# Mutating a minibinder against a bacterial phosphoenolpyruvate–glycerone phosphotransferase

The target was a bacterial phosphoenolpyruvate–glycerone phosphotransferase, possibly a single domain of the enzyme.

Target sequence: MLLSKPEIIQMFTKIAQLWNENKDYLSEIDSRFGDGDHGVTIGKIAGLMEKSMNAWEDDDMETFIEDLGDNTMEIGGGSAGPLYGTMIGGLSGPLEGSKPIDAKTLKEMFTECQSAMEDITTAGIGDKTMMDALIPAVEAAQKAEDDIMSILEAAKEAAVRGAKESEQYISKYGRARSYKEQTIGTPDAGAVSTSLFFTGLCDGLK

The binder was a helical miniprotein of 70 residues.

Starting sequence: MTREAQKIVRQIFIIVHRLQHDPSLGAEERRELIAELARLIEELAGLISPDDEELRRHYAKFSRLLREFQ

Backbone model:
Amino acid sequence: MLLSKPEIIQMFTKIAQLWNENKDYLSEIDSRFGDGDHGVTIGKIAGLMEKSMNAWEDDDMETFIEDLGDNTMEIGGGSAGPLYGTMIGGLSGPLEGSKPIDAKTLKEMFTECQSAMEDITTAGIGDKTMMDALIPAVEAAQKAEDDIMSILEAAKEAAVRGAKESEQYISKYGRARSYKEQTIGTPDAGAVSTSLFFTGLCDGLK
Amino acid sequence: MTREAQKIVRQIFIIVHRLQHDPSLGAEERRELIAELARLIEELAGLISPDDEELRRHYAKFSRLLREFQ
Repeated sequence: MLLSKPEIIQMFTKIAQLWNENKDYLSEIDSRFGDGDHGVTIGKIAGLMEKSMNAWEDDDMETFIEDLGDNTMEIGGGSAGPLYGTMIGGLSGPLEGSKPIDAKTLKEMFTECQSAMEDITTAGIGDKTMMDALIPAVEAAQKAEDDIMSILEAAKEAAVRGAKESEQYISKYGRARSYKEQTIGTPDAGAVSTSLFFTGLCDGLK
Repeated sequence: MTREAQKIVRQIFIIVHRLQHDPSLGAEERRELIAELARLIEELAGLISPDDEELRRHYAKFSRLLREFQ
């Protein structure tokens, strides 16, 4: 199996669907120790993703994903735009125009995504951020067999587990930082929305 | 805007985010990021054409942010 424009559209459509279905939940958990707007921002990113796919006329996946990342960076007044724009745009790193994506390239897309994120944040696993889901997803993808669906399923499962495990972490970033141990018991909203991203990448092809 | 300008704008967004939200920045690294931000904004200025309203808006916004960080 290789990924081309039709597969990217299926995958990103599923991400946008999952984000829209969960935006109220994301805002609810974000409101406990943050601004309560994570779901609103995620909904804006989902809308941009859908609009960008509808306007996409060529087959150039590299430019499409790079531009989506850049446009996402401008969404909202908080940190989610730059962070999610960097994550999305980072996927374009190993892409070569319209060249179909094989399993090796998909693994490189995830490695480049994590590398791009490390330029914008120093957060690691345990810091109660989106990196609690992203880092485990990328690590699991690297260990998976060189098969598109095996990679996507491994990344999805690890991202979901990482988001769940963020419940037990103490926030090290943002406004939630001042609440310290009180943040234990609530999953990080960014980790949950990132787990939905990897879930959509996988489930969009099913 | 041109691909060259897009790359500079992306680099500026990354630096601005770190200056605003990275709690691990020390004073020396902060000064280095502000200097790099100033350099990138100057490069961006050399790429602005009169009819690129989006790039002009970015330039004005980034110039204002640079003053706030200094």

The site on the target included an acidic helical stretch bearing Glu66, Asp67, Asp70 and Glu74, with Met73 among them. Nearby lay Gly78, Ser79, Pro82 and Leu83, the segment from Asp119 to Thr122, and Tyr173 and Arg177.

All structures and binding outcomes here were computed, and none was measured. Each step mutated the best design so far, called the reference. At first this was the starting design, which could not be placed on the target with confidence.

## Step 1: R3K/H17L/D22Q/P23Y

Against the reference, R3K/H17L/D22Q/P23Y was predicted to bind worse. In the binder's first helix it kept the charge at position 3 and made position 17 aliphatic, while the following loop lost an acid and a proline. Neither design had a reliable pose, so no contact explained the loss.

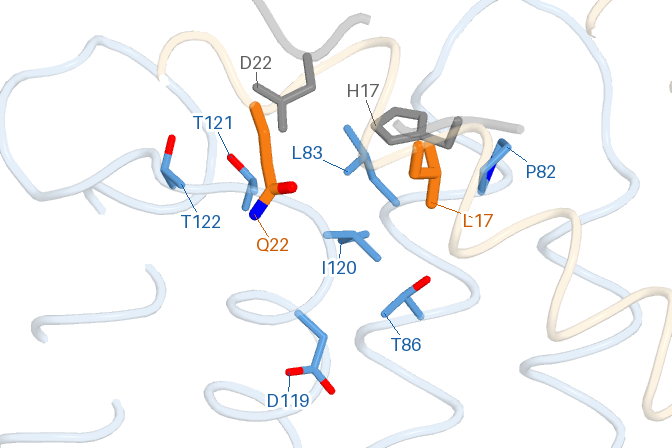
Binder mutations H17L/D22Q with target Pro82, Leu83 and Ile120, showing old side chains in gray, new ones in orange and target residues in blue. In every panel, a dashed line is a polar contact in that particular model; the text goes by what most predictions agree on, which may be fewer bonds.

## Step 2: H17R/R18V/D22E/E54L

The H17R/R18V/D22E/E54L variant's predicted affinity sank below that of the reference. In effect, an arginine moved one place along the first helix, a loop acid lengthened and the third helix lost a charge. The binding mode stayed uncertain, and no one mutation could be blamed.

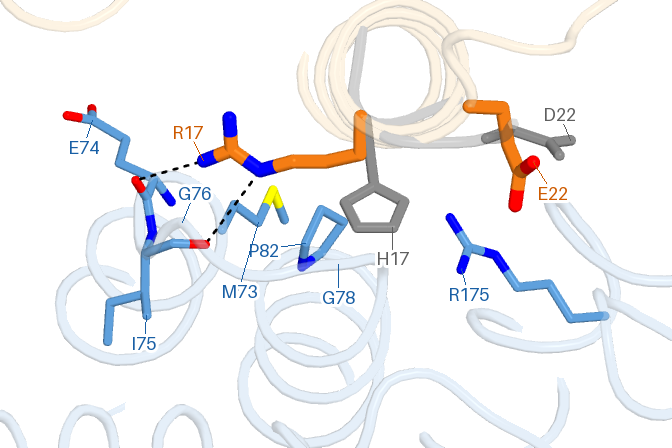
H17R/D22E with target Met73, Glu74 and Pro82, the old binder laid onto the new pose.

## Step 3: R10Y/D22G/P23D/H58F

Relative to the reference, R10Y/D22G/P23D/H58F left the modelled association about the same. New aromatic side chains on the first and third helices and a presumably looser loop did not settle the binder on the target, and the reference was kept.

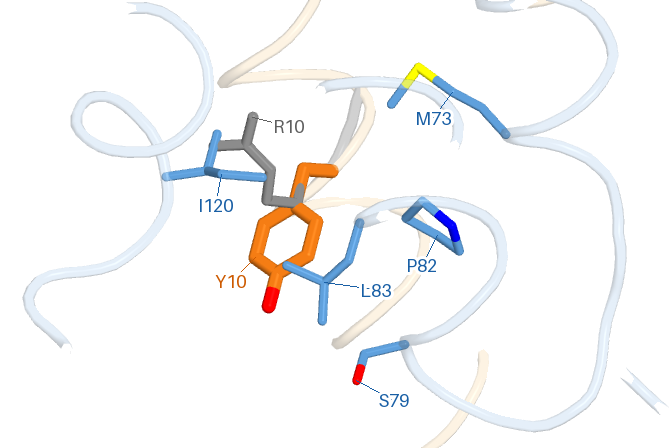
R10Y with target Met73, Pro82 and Ile120, the old binder superposed on the new pose.

## Step 4: R3H/Q6N/R10E/H17A

R3H/Q6N/R10E/H17A was expected to weaken binding. The first helix lost two arginines and gained a glutamate, which may have suited an acidic site poorly, although there was no dependable pose to support that inference.

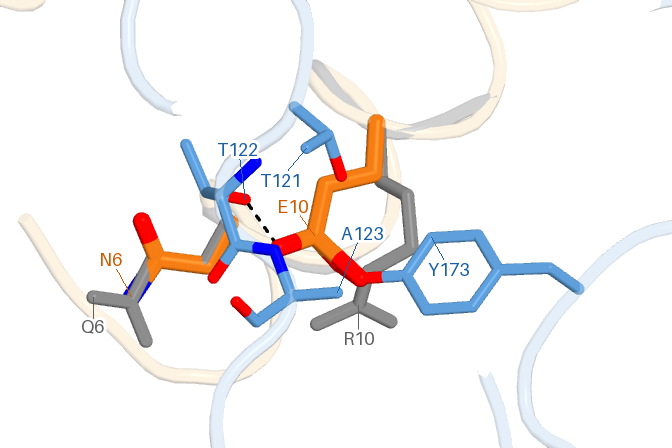
Q6N/R10E with target Thr121, Thr122 and Tyr173, the old binder laid onto the new pose.

## Step 5: Q6M/F13Y/H17F/R18P

Carrying Q6M/F13Y/H17F/R18P, the binder was impaired in predicted binding compared with the reference. Proline cannot donate a backbone hydrogen bond, so binder Pro18 may have disturbed the first helix. Its effect could not be separated from the others, and the placement remained unresolved.

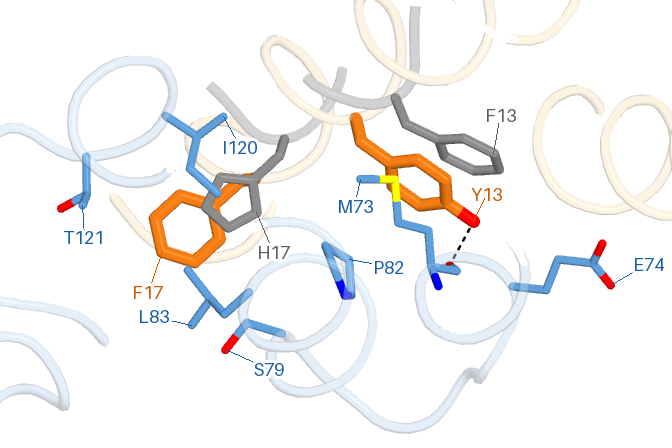
F13Y/H17F with target Met73, Glu74, Pro82 and Ile120.

## Step 6: H21L

With H21L in place, computed binding fell. This lone mutation exchanged a polar ring for a branched aliphatic group at the end of the first helix. No contacts could be trusted, but hydrophobicity alone was apparently not enough there.

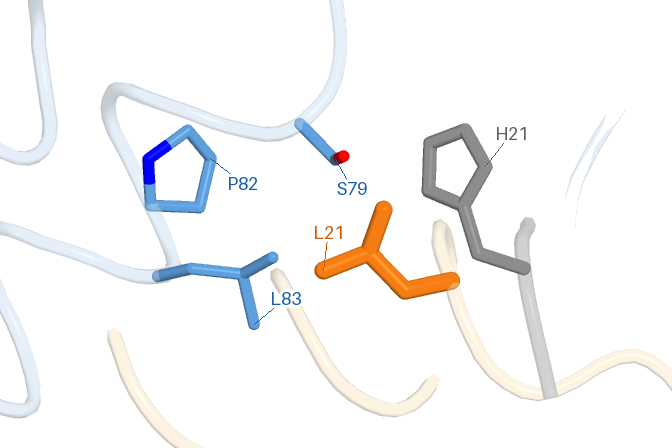
H21L with target Ser79, Pro82 and Leu83.

## Step 7: I14T

Set against the reference, I14T came out worse in predicted binding. Threonine kept the branching of binder Ile14 but was smaller and more polar. That hinted at a need for isoleucine's nonpolar surface, though neither design had a pose firm enough to show why.

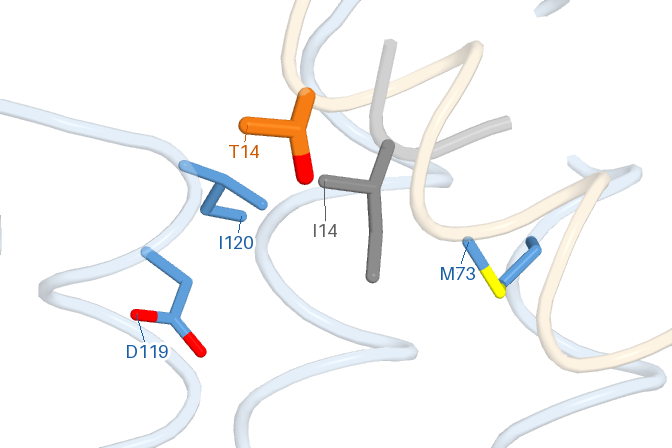
I14T with target Met73, Asp119 and Ile120.

## Step 8: R3Y

The R3Y variant's modelled affinity dropped below that of the reference. Removing a positive charge near the binder's N terminus may have reduced its attraction to the target's acids, but the geometry was still undefined.

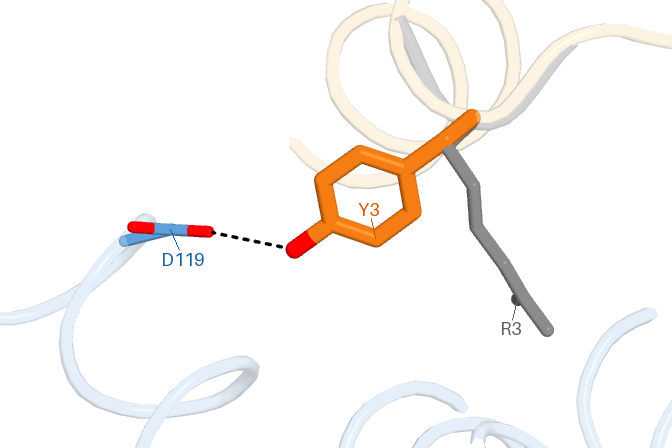
R3Y with target Asp119, the old binder superposed on the new pose.

## Step 9: R3E/H21N/P23T/H58K

Relative to the reference, R3E/H21N/P23T/H58K weakened the predicted association. It reversed the charge at binder position 3, replaced two histidines and removed the loop proline. Without a credible pose, the cause could not be traced.

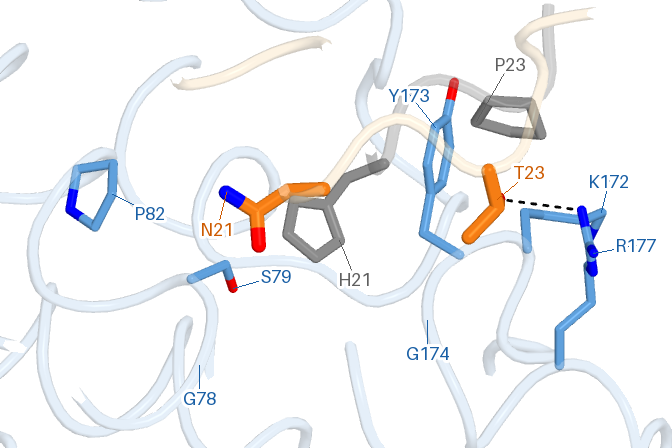
H21N/P23T with target Gly78, Ser79, Tyr173 and Arg177.

## Step 10: R10N

R10N was expected to leave binding roughly as it was. In a binder with no settled position, trading a long cation for a short neutral amide made little difference. The starting design remained the reference.

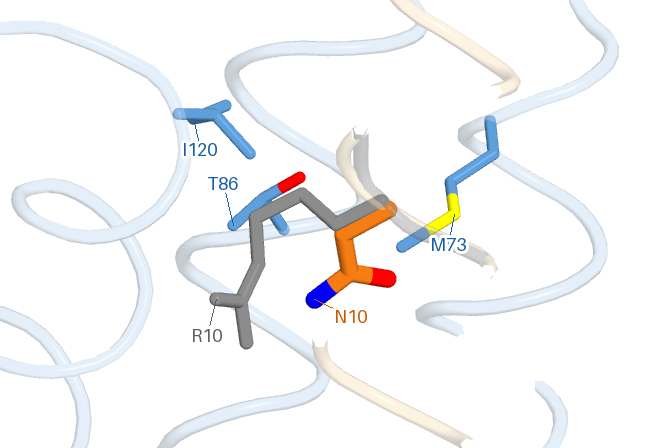
R10N with target Met73, Thr86 and Ile120, the old binder laid onto the new pose.

## Step 11: L33F

Carrying L33F, the binder was greatly improved in predicted binding and became the new reference. Yet Phe33, in its second helix, made no persistent contact with the target. The larger ring may have filled out the binder's own core and steadied its helices, an indirect effect that the contacts could not establish.

The complex now had a defined pose. The binder's first helix lay across the site, with Arg3, Gln6 and Arg10 facing the acidic stretch, and Phe13, Ile14 and His17 meeting the surface around target Met73 and Ile120.

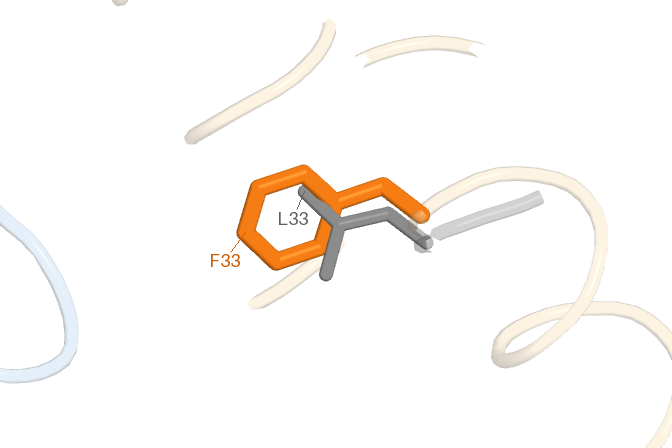
L33F in the binder, with no target residue close enough to be drawn.

## Step 12: Q6R/R10Y/I14F/H17F

With Q6R/R10Y/I14F/H17F in place, predicted binding fell far below that of the L33F reference. Binder Gln6 had hydrogen-bonded to target Asp67, while Arg10 had formed salt bridges with target Glu66 and Asp70 and leaned against Met73. Binder Ile14 had rested on target Asp119 and Ile120, and His17 had nestled among target Ser79, Pro82, Leu83 and Ile120.

The variant could no longer be placed reliably. Lost salt bridges and crowding by larger rings were both plausible causes. Arg10 had seemed dispensable in steps 3 and 10, but those designs had no defined interface to lose.

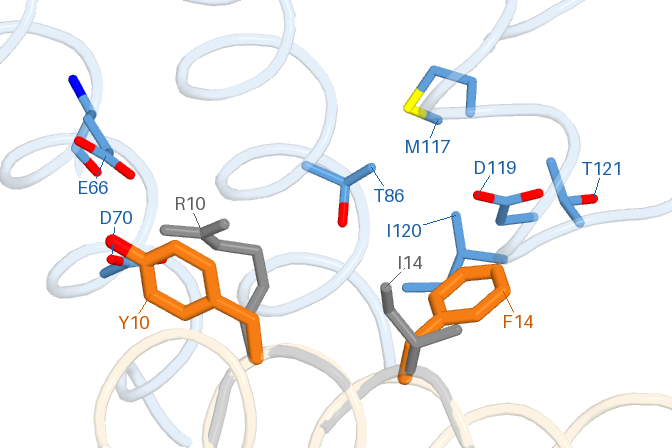
R10Y/I14F with target Glu66, Asp70, Asp119 and Ile120, the variant laid onto the earlier design's pose.

## Step 13: I14S

Compared with the reference, I14S was predicted to bind far worse. Binder Ile14 had covered target Asp119 and Ile120, and shrinking it to serine was enough to lose the defined pose. Together with I14T, this suggested that a small hydroxyl-bearing side chain could not replace its hydrophobic packing.

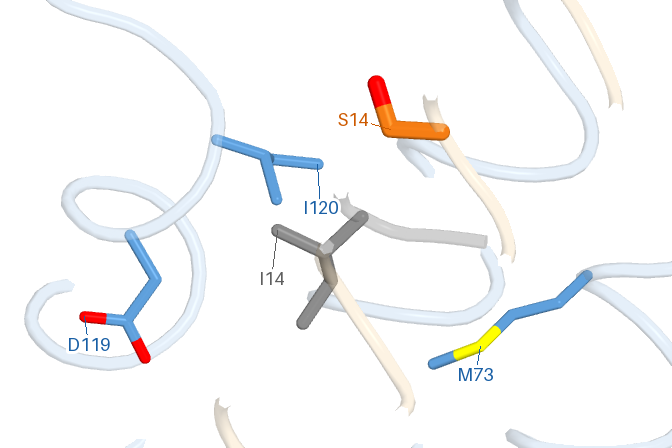
I14S with target Met73, Asp119 and Ile120.

## Step 14: F13Y/I15V/S24T/G46A

The F13Y/I15V/S24T/G46A variant's computed affinity sank far below that of the reference. Binder Tyr13 still lay against target Met73 and Glu74, as Phe13 had. Positions 15 and 46 had no lasting target contact before or after, and position 24 lost a glancing touch with target Thr122.

The pose shifted, however, and the damage appeared elsewhere. Binder Arg3 lost its salt bridge to target Glu66, Gln6 its hydrogen bond to target Asp67, and Pro23 its contact with target Arg177. Either the added hydroxyl or altered packing within the binder might have caused the movement.

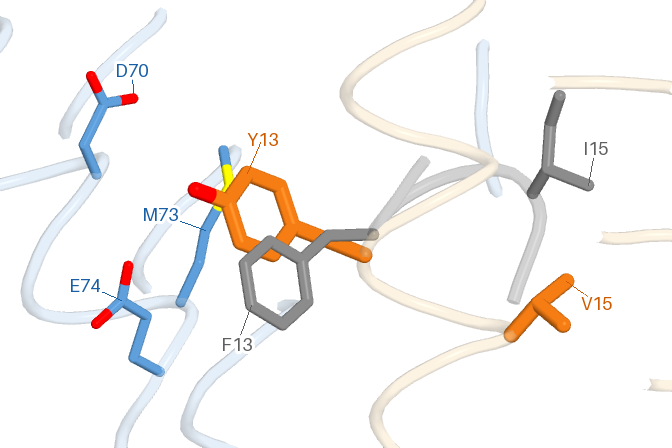
F13Y/I15V with target Asp70, Met73 and Glu74.

## Step 15: R3L/R10V/R18E/E54M

Relative to the reference, R3L/R10V/R18E/E54M greatly weakened the modelled association. Binder Arg3 had paired with target Glu66 and Asp67, and Arg10 with target Glu66 and Asp70. Binder Arg18 had hydrogen-bonded to the backbone of target Asp119 and lain against Ile120.

The pose became uncertain, plausibly because so much positive charge was removed opposite an acidic surface. Any relief from replacing binder Glu54, which had sat near the like-charged target Glu74, did not compensate.

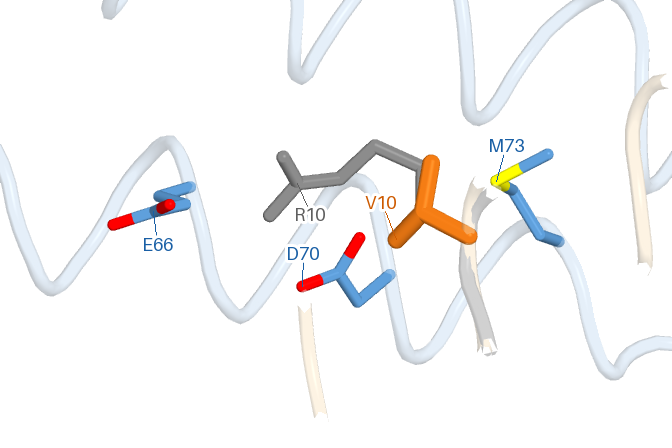
R10V with target Glu66, Asp70 and Met73, the variant superposed on the earlier design's pose.

## Step 16: Q6H/D22L/P23A/E54D

Q6H/D22L/P23A/E54D was expected to weaken binding severely. It replaced binder Gln6, the partner of target Asp67, and binder Pro23, whose ring had sat against target Tyr173 and Arg177. Binder Asp22 had only grazed target Thr122, and E54D retained the negative charge that had lain near target Glu74. No reliable pose survived, with positions 6 and 23 the likelier, though unproven, causes.

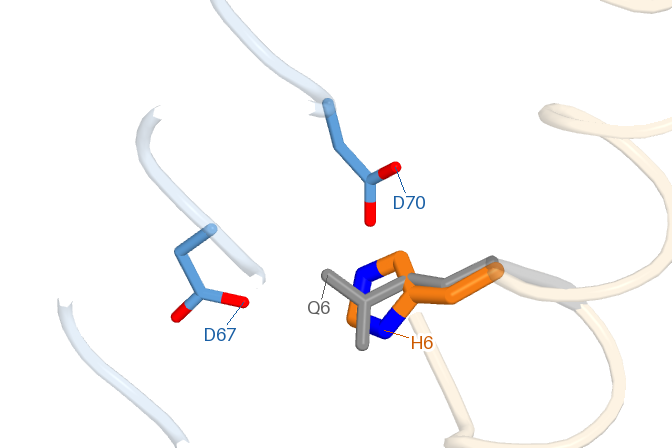
Q6H with target Asp67 and Asp70, the variant laid onto the earlier design's pose.

## Step 17: H17M/R18E/H21S/D22R

Carrying H17M/R18E/H21S/D22R, the binder was heavily impaired in predicted binding relative to the reference. Binder His17 and Arg18 had both engaged target Ile120, His21 had rested on target Ser79, and Asp22 had brushed target Thr122. The variant had no dependable placement. Losing both rings may have spoiled the fit, and Glu18 could not replace arginine as a donor to the backbone of target Asp119, but neither effect was isolated.

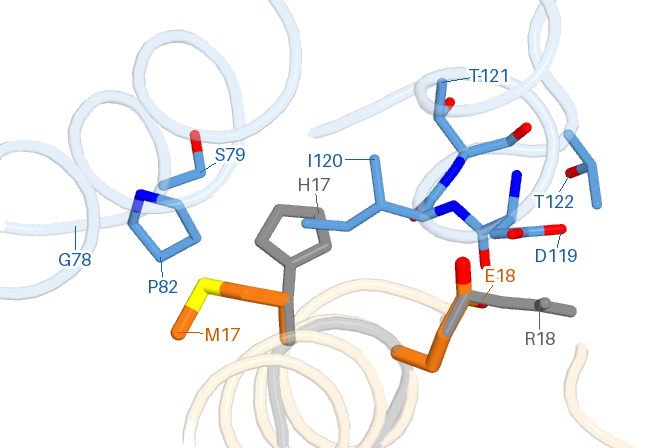
H17M/R18E with target Ser79, Pro82, Asp119 and Ile120, the variant superposed on the earlier design's pose.

## Step 18: H21Y/S24T/E28R/R64G

With H21Y/S24T/E28R/R64G in place, predicted binding rose, and the variant became the reference. Binder Tyr21 kept histidine's contact with target Ser79 and extended it to Gly78, where the lack of a side chain lets a flat ring approach the backbone. Binder Thr24 skimmed target Thr122, as serine had, and now Tyr173 too. Positions 28 and 64 made no sustained target contact in either design. Tyr21 offered the most direct explanation, but the gain belonged to the four mutations together.

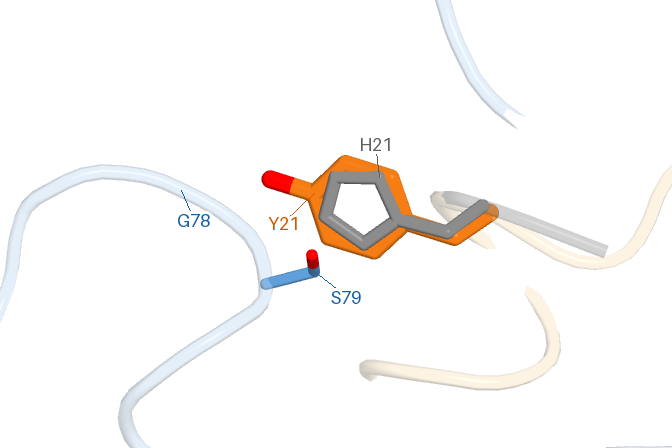
H21Y with target Gly78 and Ser79.

## The final design

The best design was H21Y/S24T/E28R/L33F/R64G, combining steps 11 and 18. It had a confidently modelled interface and was predicted to bind far better than the start.

Final sequence: MTREAQKIVRQIFIIVHRLQYDPTLGARERREFIAELARLIEELAGLISPDDEELRRHYAKFSGLLREFQ

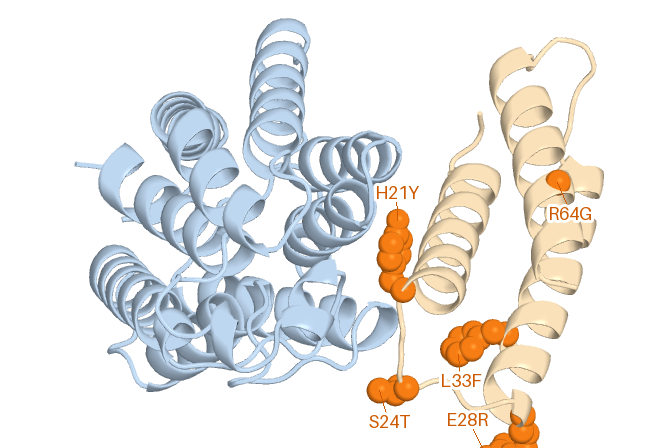
The whole final complex, with the target in pale blue, the binder in pale orange and side chains that differ from the start as orange spheres.

## What this target wants from a binder

The predictions favored a first helix that matched two kinds of surface. Toward the target's acidic stretch it offered cations and hydrogen-bond donors: in the final design, binder Arg3 and Gln6 met target Asp67, and binder Arg10 bridged target Glu66 and Asp70. Farther along it offered rings and nonpolar bulk, with Phe13 against target Met73, Ile14 against target Ile120, His17 beside target Pro82 and Leu83, and Tyr21 over target Gly78 and Ser79. Binder His17 and Arg18 also hydrogen-bonded to the target backbone at Ile120 and Asp119, respectively. Beyond that helix, binder Pro23 met target Tyr173 and Arg177, and binder His58 hydrogen-bonded to target Glu74.

The strongest evidence from single mutations favored isoleucine at binder position 14 and, away from the interface, phenylalanine at 33. The predictions argued against small polar residues at 14 and, in the starting design, against leucine at 21 or tyrosine at 3. Less directly, they disfavored combinations that stripped the first helix of its arginines or replaced Gln6, Phe13 or His17, and, once a pose was established, one that replaced Pro23.